Mutations at the interface of a nanobody and a lipocalin-like protein

The nanobody covers a surface made mostly of β-strands on a lipocalin-like domain-containing protein from Methylocystaceae, where aromatic and aliphatic side chains lie among polar and acidic ones. All structures and outcomes here are model predictions, and experiments might show otherwise.

Target: MFASHRACVSEIERQYADDQRRIAEKTVEADGSSRETSLETSGIERTGTNDVRYQATIWYHHGRVRTDLGKIETSHSFETRLQECKGAMLHMSGETGYTLSTFEPWKKSAP

Starting nanobody: DVQLQASGGGSVQAGGSLRLSCVASQNLSRFIIVGWYRQVPGSQRERVALIGIKRAIYAGSVEGRFTISRDNAKNSIYLQMNNLKPEDSAVYYCRARGSEEYWGQGTQVTVSS

Co-folded model of the target and the binder:
Amino acid sequence: MFASHRACVSEIERQYADDQRRIAEKTVEADGSSRETSLETSGIERTGTNDVRYQATIWYHHGRVRTDLGKIETSHSFETRLQECKGAMLHMSGETGYTLSTFEPWKKSAP
Amino acid sequence: DVQLQASGGGSVQAGGSLRLSCVASQNLSRFIIVGWYRQVPGSQRERVALIGIKRAIYAGSVEGRFTISRDNAKNSIYLQMNNLKPEDSAVYYCRARGSEEYWGQGTQVTVSS
């Protein structure tokens, strides 16, 4: 419970900024391994006079080279975030990380 | 209260295609993540495909053959299934998650050799 609607919205703004700081562009290492974190959101939205909503999905992707298979194995997980200020009351929910592995051919760099 | 109505299942020969649809009774944009799951009798329900706003992920067994999409203007979630195989036979369930979780009643897909 917050002292005011504005104080509740400030907490949502703090969370949004934190989620934005999690974004990491895909980097591919010399061995072909990779990491990426991305954020999908429509941002902080006004949904009524004293109602504000923040919805986001944070996607995590971790690729590693499987030299035994000649493939890159990418693990995928996600975290959803729903935060709503109804007046000064913050409601929070979310679903945490599910991992689906995908595989793609790995091509060594030409000598 | 939200209802999800799945449709588009049926019987097809291996190599064929089907398009599943799932219509939500309320504004689909309320749901940050939506997806399709499938289940054969005696097995756990498995994730087939998930989509956030634009980004989708797929089970390895269907990647490259299936495409999930959502159309918030039509309150609809789709699964385009190409190059179907007998092992794709299952009841397919759509799912929408926001503050609460909702499931469709399922639509049967049967793929013959």

Numbering is sequential along each chain. Every mutation is in the binder, and each trial is built on and compared with the reference, the best design so far.

Trial 1, R55S+I57V, shortens two CDR2 residues. Arg55 forms a salt bridge with target Glu36 and contacts Ser38, Glu40, Trp59 and His61, while Ile57 rests on target Trp59 and His76. The pair is computed to be strongly unfavorable. No reliable complex emerges, possibly because both shorter side chains cover less of the tryptophan.

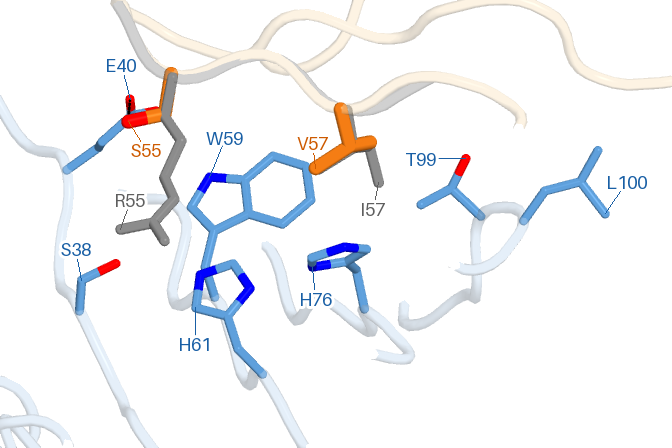
R55S+I57V near target Glu40, Trp59 and His76, with old side chains gray, new ones orange and target residues blue. Only one of the repeated predictions is pictured each time, with dashes for its possible hydrogen bonds; a bond that most other predictions lack is treated as absent in the text.

In trial 2, G52R+I53F replaces a glycine grazing target Glu40 and Trp59 and an isoleucine lying against target Glu40 and Thr41. The variant is far inferior by the score. Its placement is uncertain, and the added bulk may fit poorly.

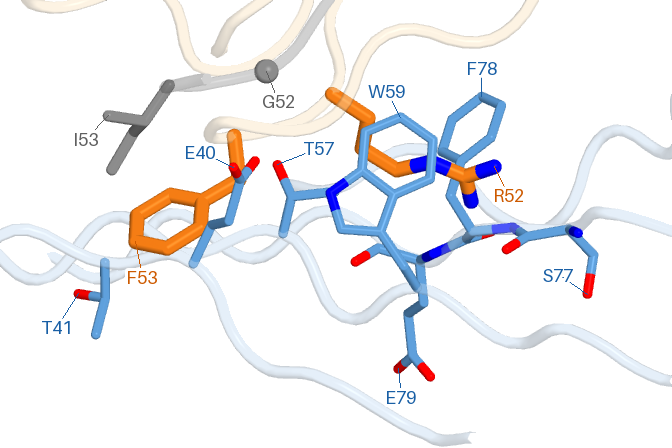
G52R+I53F overlaid on the reference pose, near target Glu40, Thr41 and Trp59.

Trial 3 is S29A+I57G+G98R. The Ser29 backbone hydrogen-bonds to target Gln55, Ile57 meets target Trp59 and His76, and Gly98 skims target Leu82 and Ser93. The set is computed to be strongly unfavorable, with no dependable pose. Losing the hydrophobic isoleucine is one plausible cause.

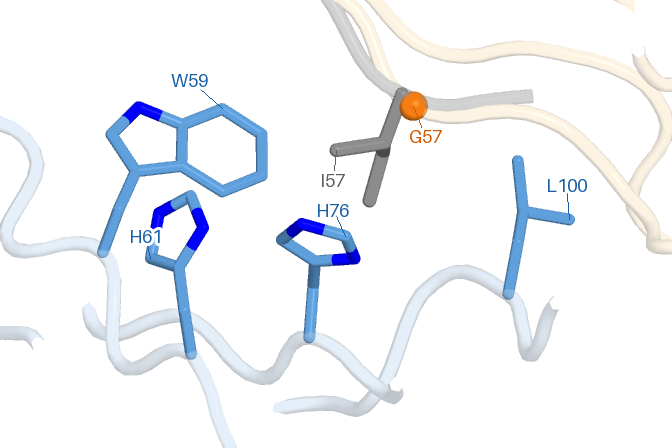
I57G beside target Trp59 and His76.

Trial 4, R30S+G98V, changes two marginal contacts: Arg30 with target Arg53 and Gln55, and Gly98 with target Leu82 and Ser93. It is inferior by the score. Neither new residue holds a contact, and binder Ser29 loses its bond to target Gln55, suggesting that CDR1 shifts.

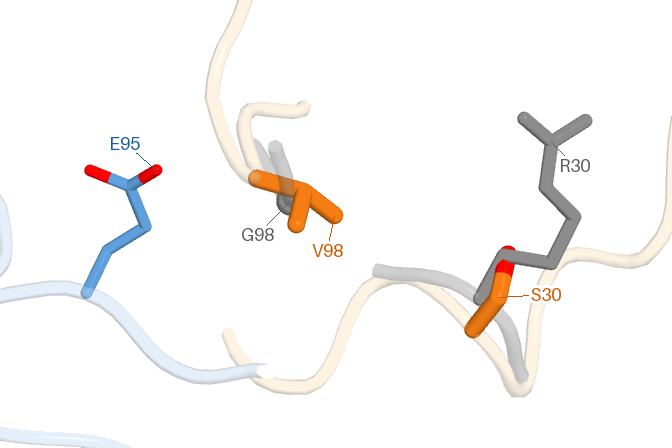
R30S+G98V and target Glu95, with the old binder overlaid on the new pose.

In trial 5, R55S+G98I alters the arginine spanning target Glu36 and Trp59 and the glycine near target Ser93. The result is far inferior by the score, and the binder cannot be placed reliably. Serine probably lacks the reach and charge to stand in for arginine, though Ile98 may contribute.

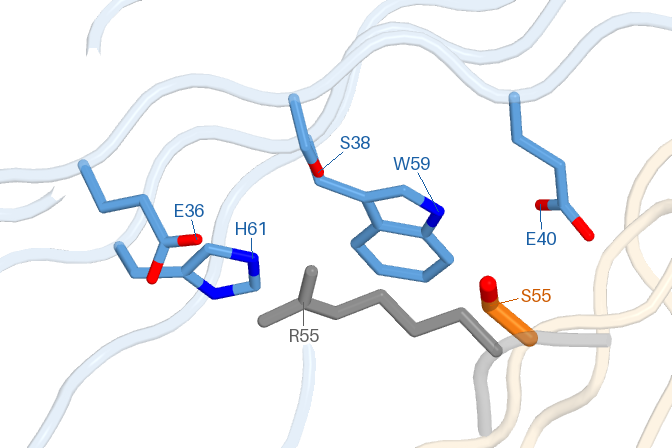
R55S among target Glu36, Glu40, Trp59 and His61.

Trial 6 makes K54R+I57V, where the Lys54 backbone bonds to target Glu40 and Ile57 touches target Trp59 and His76. This is computed to be unfavorable. Those contacts persist and Val57 adds target Leu100, while binder Ile32 leaves target Ala56. The contacts offer no clear explanation.

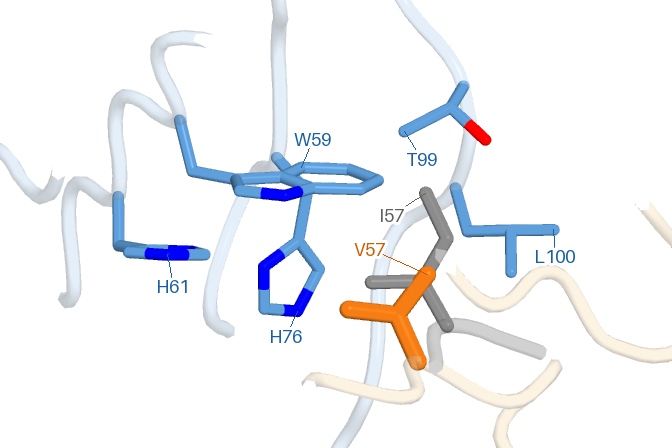
I57V near target Trp59, His76 and Leu100.

Trial 7 is I32V+R95H+R97K. Ile32 sits against target Gln55, Ala56 and Thr80, and Arg95 pairs with target Glu95, which binder Arg97 only brushes. By the score the variant is inferior. Its pose is unresolved, but a mostly neutral histidine would probably weaken the charge pairing.

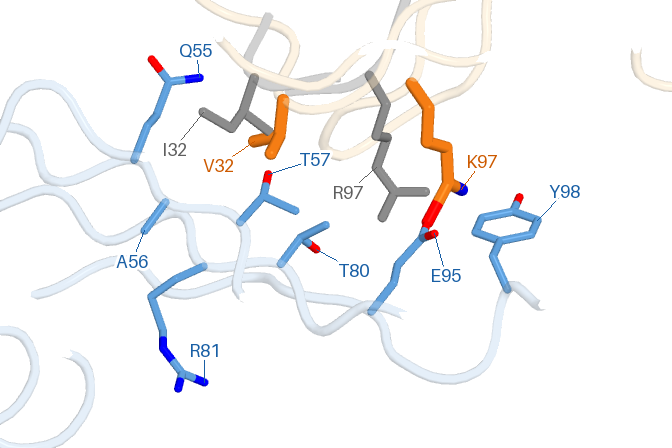
I32V+R97K near target Gln55, Thr80 and Glu95.

Trial 8 makes L50I+I53L+S99Q. Leu50 contacts target Phe78, Ile53 contacts target Glu40 and Thr41, and Ser99 scarcely reaches target Leu82 and Ser93. The combination is computed to be favorable and becomes the reference. Ile50 adds target Trp59, Leu53 keeps the same partners, and Gln99 lies on target Leu82 while hydrogen-bonding to Glu84 and Ser93. The longer polar side chain in CDR3 may explain the gain, although its effect is not isolated.

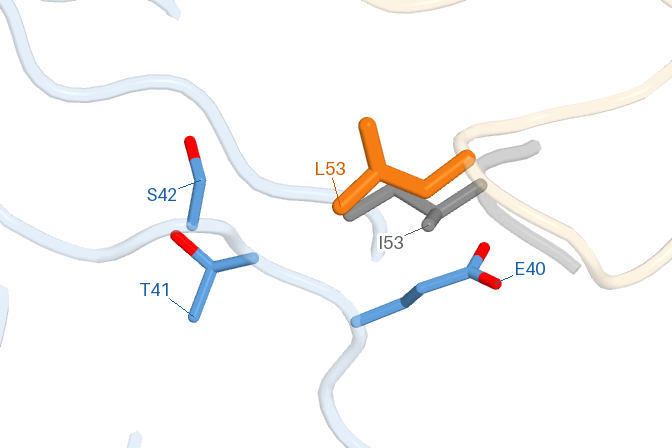
I53L beside target Glu40 and Thr41.

In trial 9, R30K+I50E+L53N changes Arg30, close to target Gln55, Ile50, on target Trp59 and Phe78, and Leu53, on target Glu40 and Thr41. It is far inferior by the score and gives no trustworthy pose. Burying a carboxylate against aromatic rings is likely to be costly.

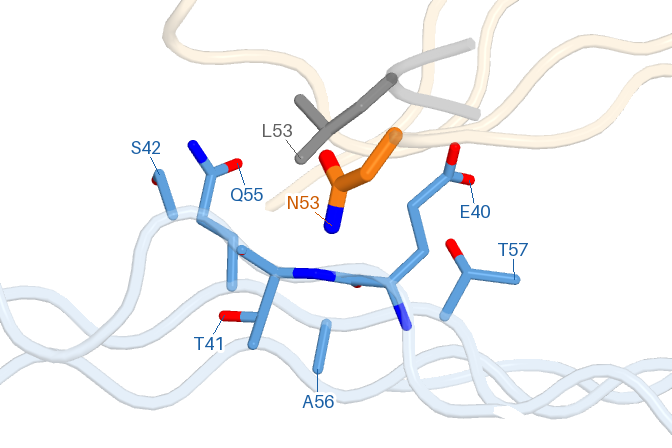
L53N overlaid on the reference pose, near target Glu40, Thr41 and Gln55.

Trial 10 is R55Y+R97L. In this reference, Arg55 contacts target Ser38, Glu40 and Trp59, and Arg97 forms a salt bridge with target Glu95. The pair is computed to be strongly unfavorable. Both replacements still touch the target, but the Ser38 hydrogen bond and the salt bridge disappear, suggesting that packing cannot substitute for them.

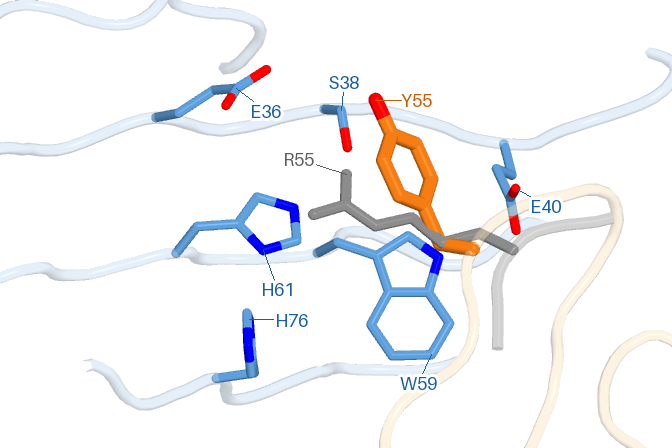
R55Y among target Ser38, Glu40, Trp59 and His61.

Trial 11, R95K+R97L, replaces both CDR3 arginines paired with target Glu95. The variant is far inferior by the score. Lys95 finds no stable partner, and Leu97 merely leans on the glutamate. Losing both salt bridges is the likely cause, even though lysine keeps a positive charge.

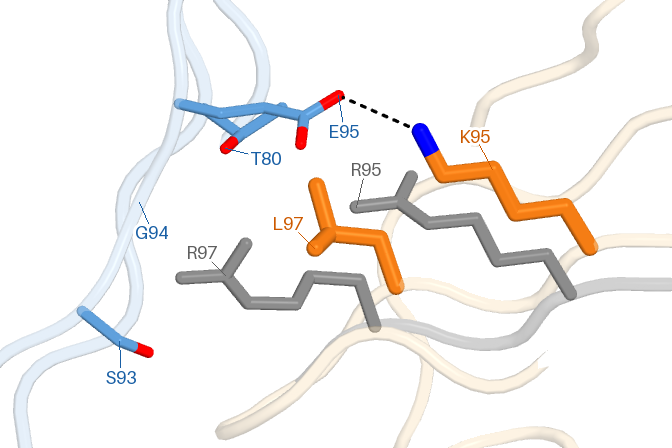
R95K+R97L around target Glu95.

Trial 12 makes S29E+F31I+G98V. The backbones of Ser29 and Gly98 bond to target Gln55 and Ser93, respectively, and Phe31 grazes target Gln55. The set is computed to be unfavorable. Glu29 gains a salt bridge to target Arg53, but Val98 loses the backbone bond, perhaps because a branched residue restricts the loop.

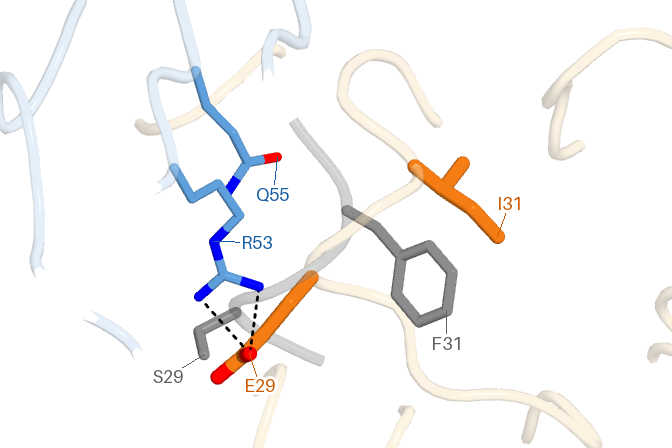
S29E+F31I beside target Arg53 and Gln55.

In trial 13, G52L+Q99Y enlarges Gly52, which lightly touches target Glu40, Thr57 and Trp59, and Gln99, which engages target Leu82, Glu84 and Ser93. It is superior by the score, and both mutations carry forward. Leu52 settles on target Trp59 and Phe78, plausibly filling a hydrophobic gap. Tyr99 retains target Leu82 and Glu84, loses the Ser93 bond, and adds His91 and Met92.

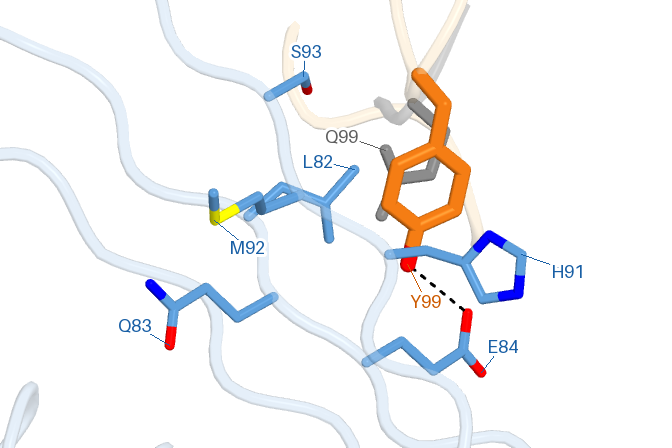
Q99Y near target Leu82, Glu84, His91 and Met92.

Trial 14 is I50L+R55Y. Ile50 now only skims target Phe78, while Arg55 forms a salt bridge with target Glu40 and lies on Trp59. The change is computed to be strongly unfavorable. No reliable pose results, possibly because tyrosine cannot supply the charge.

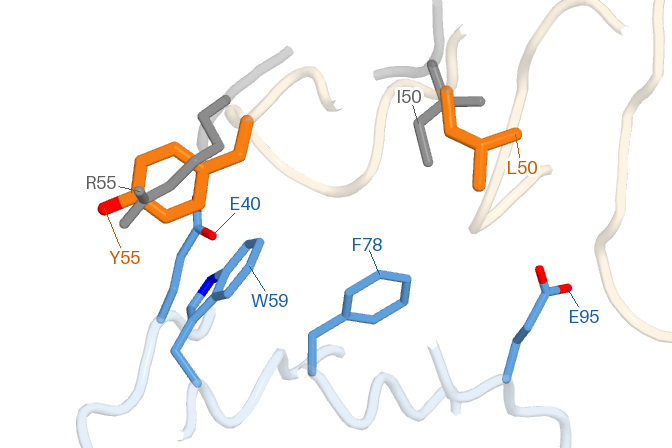
I50L+R55Y near target Glu40, Trp59 and Phe78.

Trial 15, L52F+R55I, exchanges the leucine on target Trp59 and Phe78 and the arginine paired with target Glu40. By the score it is far inferior, and its placement is uncertain. Crowding by the ring, loss of the charge, or both could be responsible.

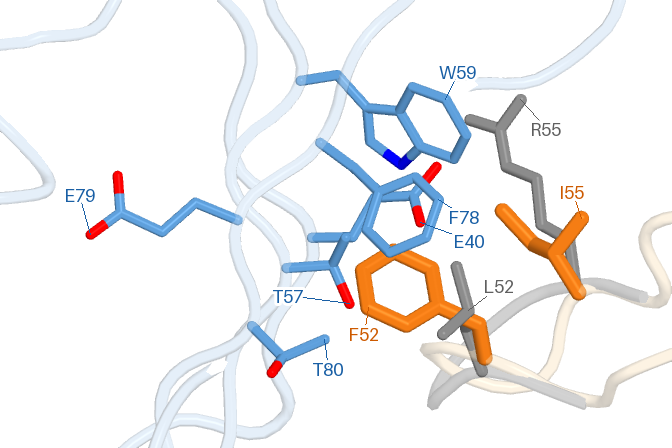
L52F+R55I overlaid on the reference pose, near target Glu40, Trp59 and Phe78.

Trial 16 makes K54R+R55S+I57V. Lys54 touches target Glu40 and Thr41, Arg55 pairs with that glutamate, and Ile57 covers target Trp59, Phe78 and Thr99. The set is computed to be strongly unfavorable. Arg54 and Ser55 hydrogen-bond to target Glu40, but the salt bridge is gone and Val57 keeps only target Trp59. Both losses probably matter.

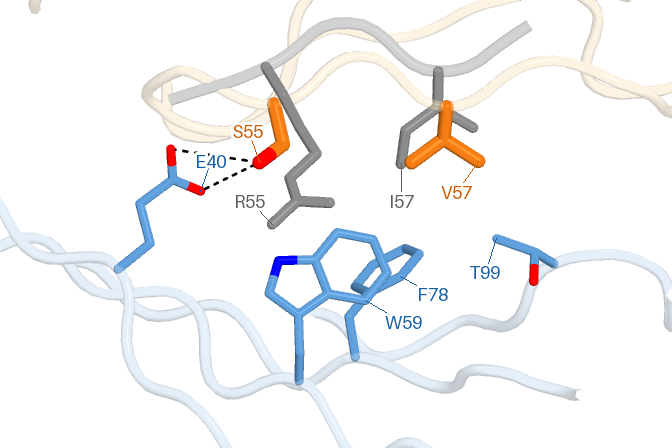
R55S+I57V near target Glu40, Trp59, Phe78 and Thr99.

In trial 17, L52F+I57A changes two residues resting on target Trp59 and Phe78. The variant is far inferior by the score, with no dependable complex. Extra bulk at one position apparently does not make up for its removal at the other.

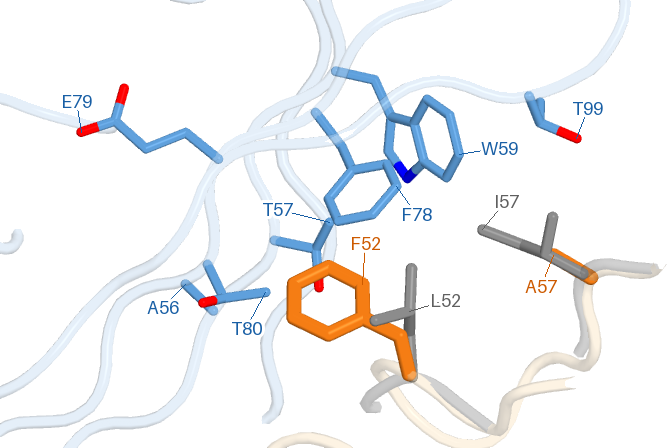
L52F+I57A overlaid on the reference pose, near target Trp59, Phe78 and Thr99.

Trial 18 is I32T+Y99Q. Ile32 touches target Gln55 and Thr80, and Tyr99 touches target Leu82, Glu84, His91 and Met92. The pair is computed to be favorable and becomes the reference. Thr32 adds target Leu82. Gln99 keeps the tyrosine's partners and adds hydrogen bonds to target Ser93 and the His91 and Met92 backbones. An amide may suit this strand better than a ring, although the two mutations are not tested separately.

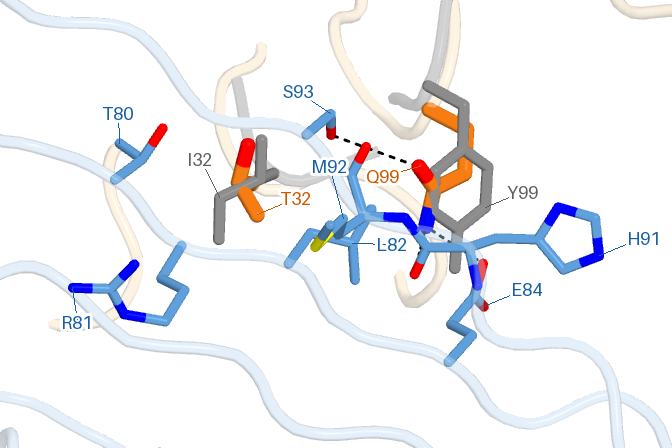
I32T+Y99Q near target Thr80, Leu82, Glu84, His91 and Ser93.

Trial 19 makes F31W+I33L+I50F. Phe31 and Ile50 brush target Gln55 and Phe78, respectively, and Ile33 contacts target Thr80 and Glu95. The result is far inferior by the score. Phe50 presses on target Phe78, but Leu33 loses target Thr80, and hydrogen bonds to target Gln55 and Tyr98 vanish elsewhere. The larger rings may displace the binder.

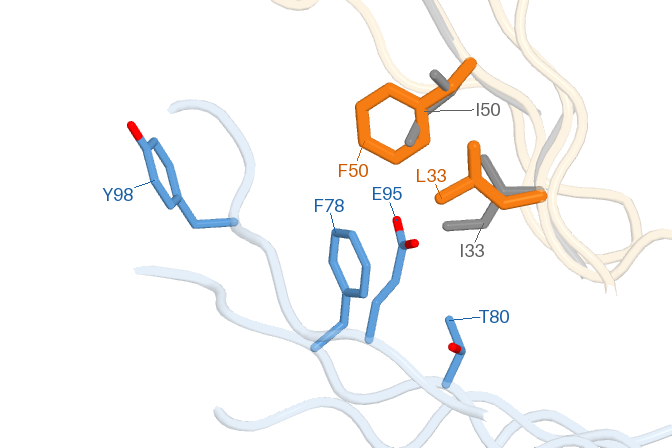
I33L+I50F near target Phe78, Thr80, Glu95 and Tyr98.

The best design comes from trial 18 and carries I32T+L50I+G52L+I53L+S99Q. It is far superior to the start by the score, and its interface is predicted with confidence.

Final nanobody: DVQLQASGGGSVQAGGSLRLSCVASQNLSRFTIVGWYRQVPGSQRERVAIILLKRAIYAGSVEGRFTISRDNAKNSIYLQMNNLKPEDSAVYYCRARGQEEYWGQGTQVTVSS

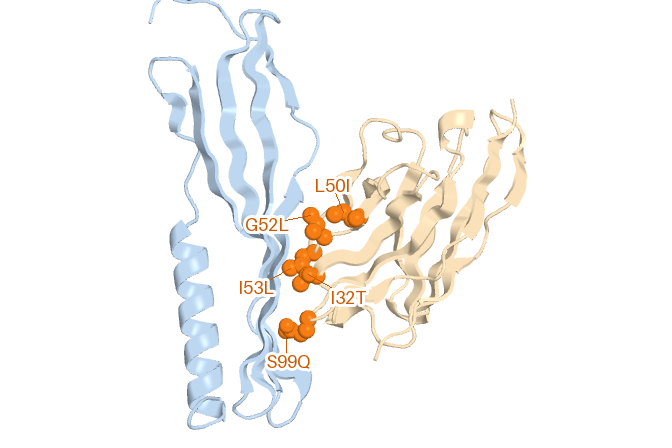
The final complex, with the target pale blue, the binder pale orange and side chains that differ from the start as orange spheres.

The predictions favor aliphatic side chains over target Trp59 and Phe78, supplied by binder Leu52 and Ile57 with Ile50 nearby. They also favor arginines facing the acidic residues: binder Arg55 at target Glu40, and binder Arg95 and Arg97 at target Glu95. Binder position 99 suits a long polar residue such as glutamine, which can both lie on target Leu82 and hydrogen-bond to Glu84 and the strand from His91 to Ser93. Binder Thr32, Ile33 and Leu53 add compact packing around target Gln55 and Thr80, supported by backbone hydrogen bonds from binder Ser29 and Gly98.

Every variant that replaces one of those three arginines, shortens Ile57 or enlarges Gly98 is inferior by the score, as are those with phenylalanine at binder position 50 or 52, or glutamate at 50. These are the changes the predictions suggest avoiding, although each is seen only alongside other mutations.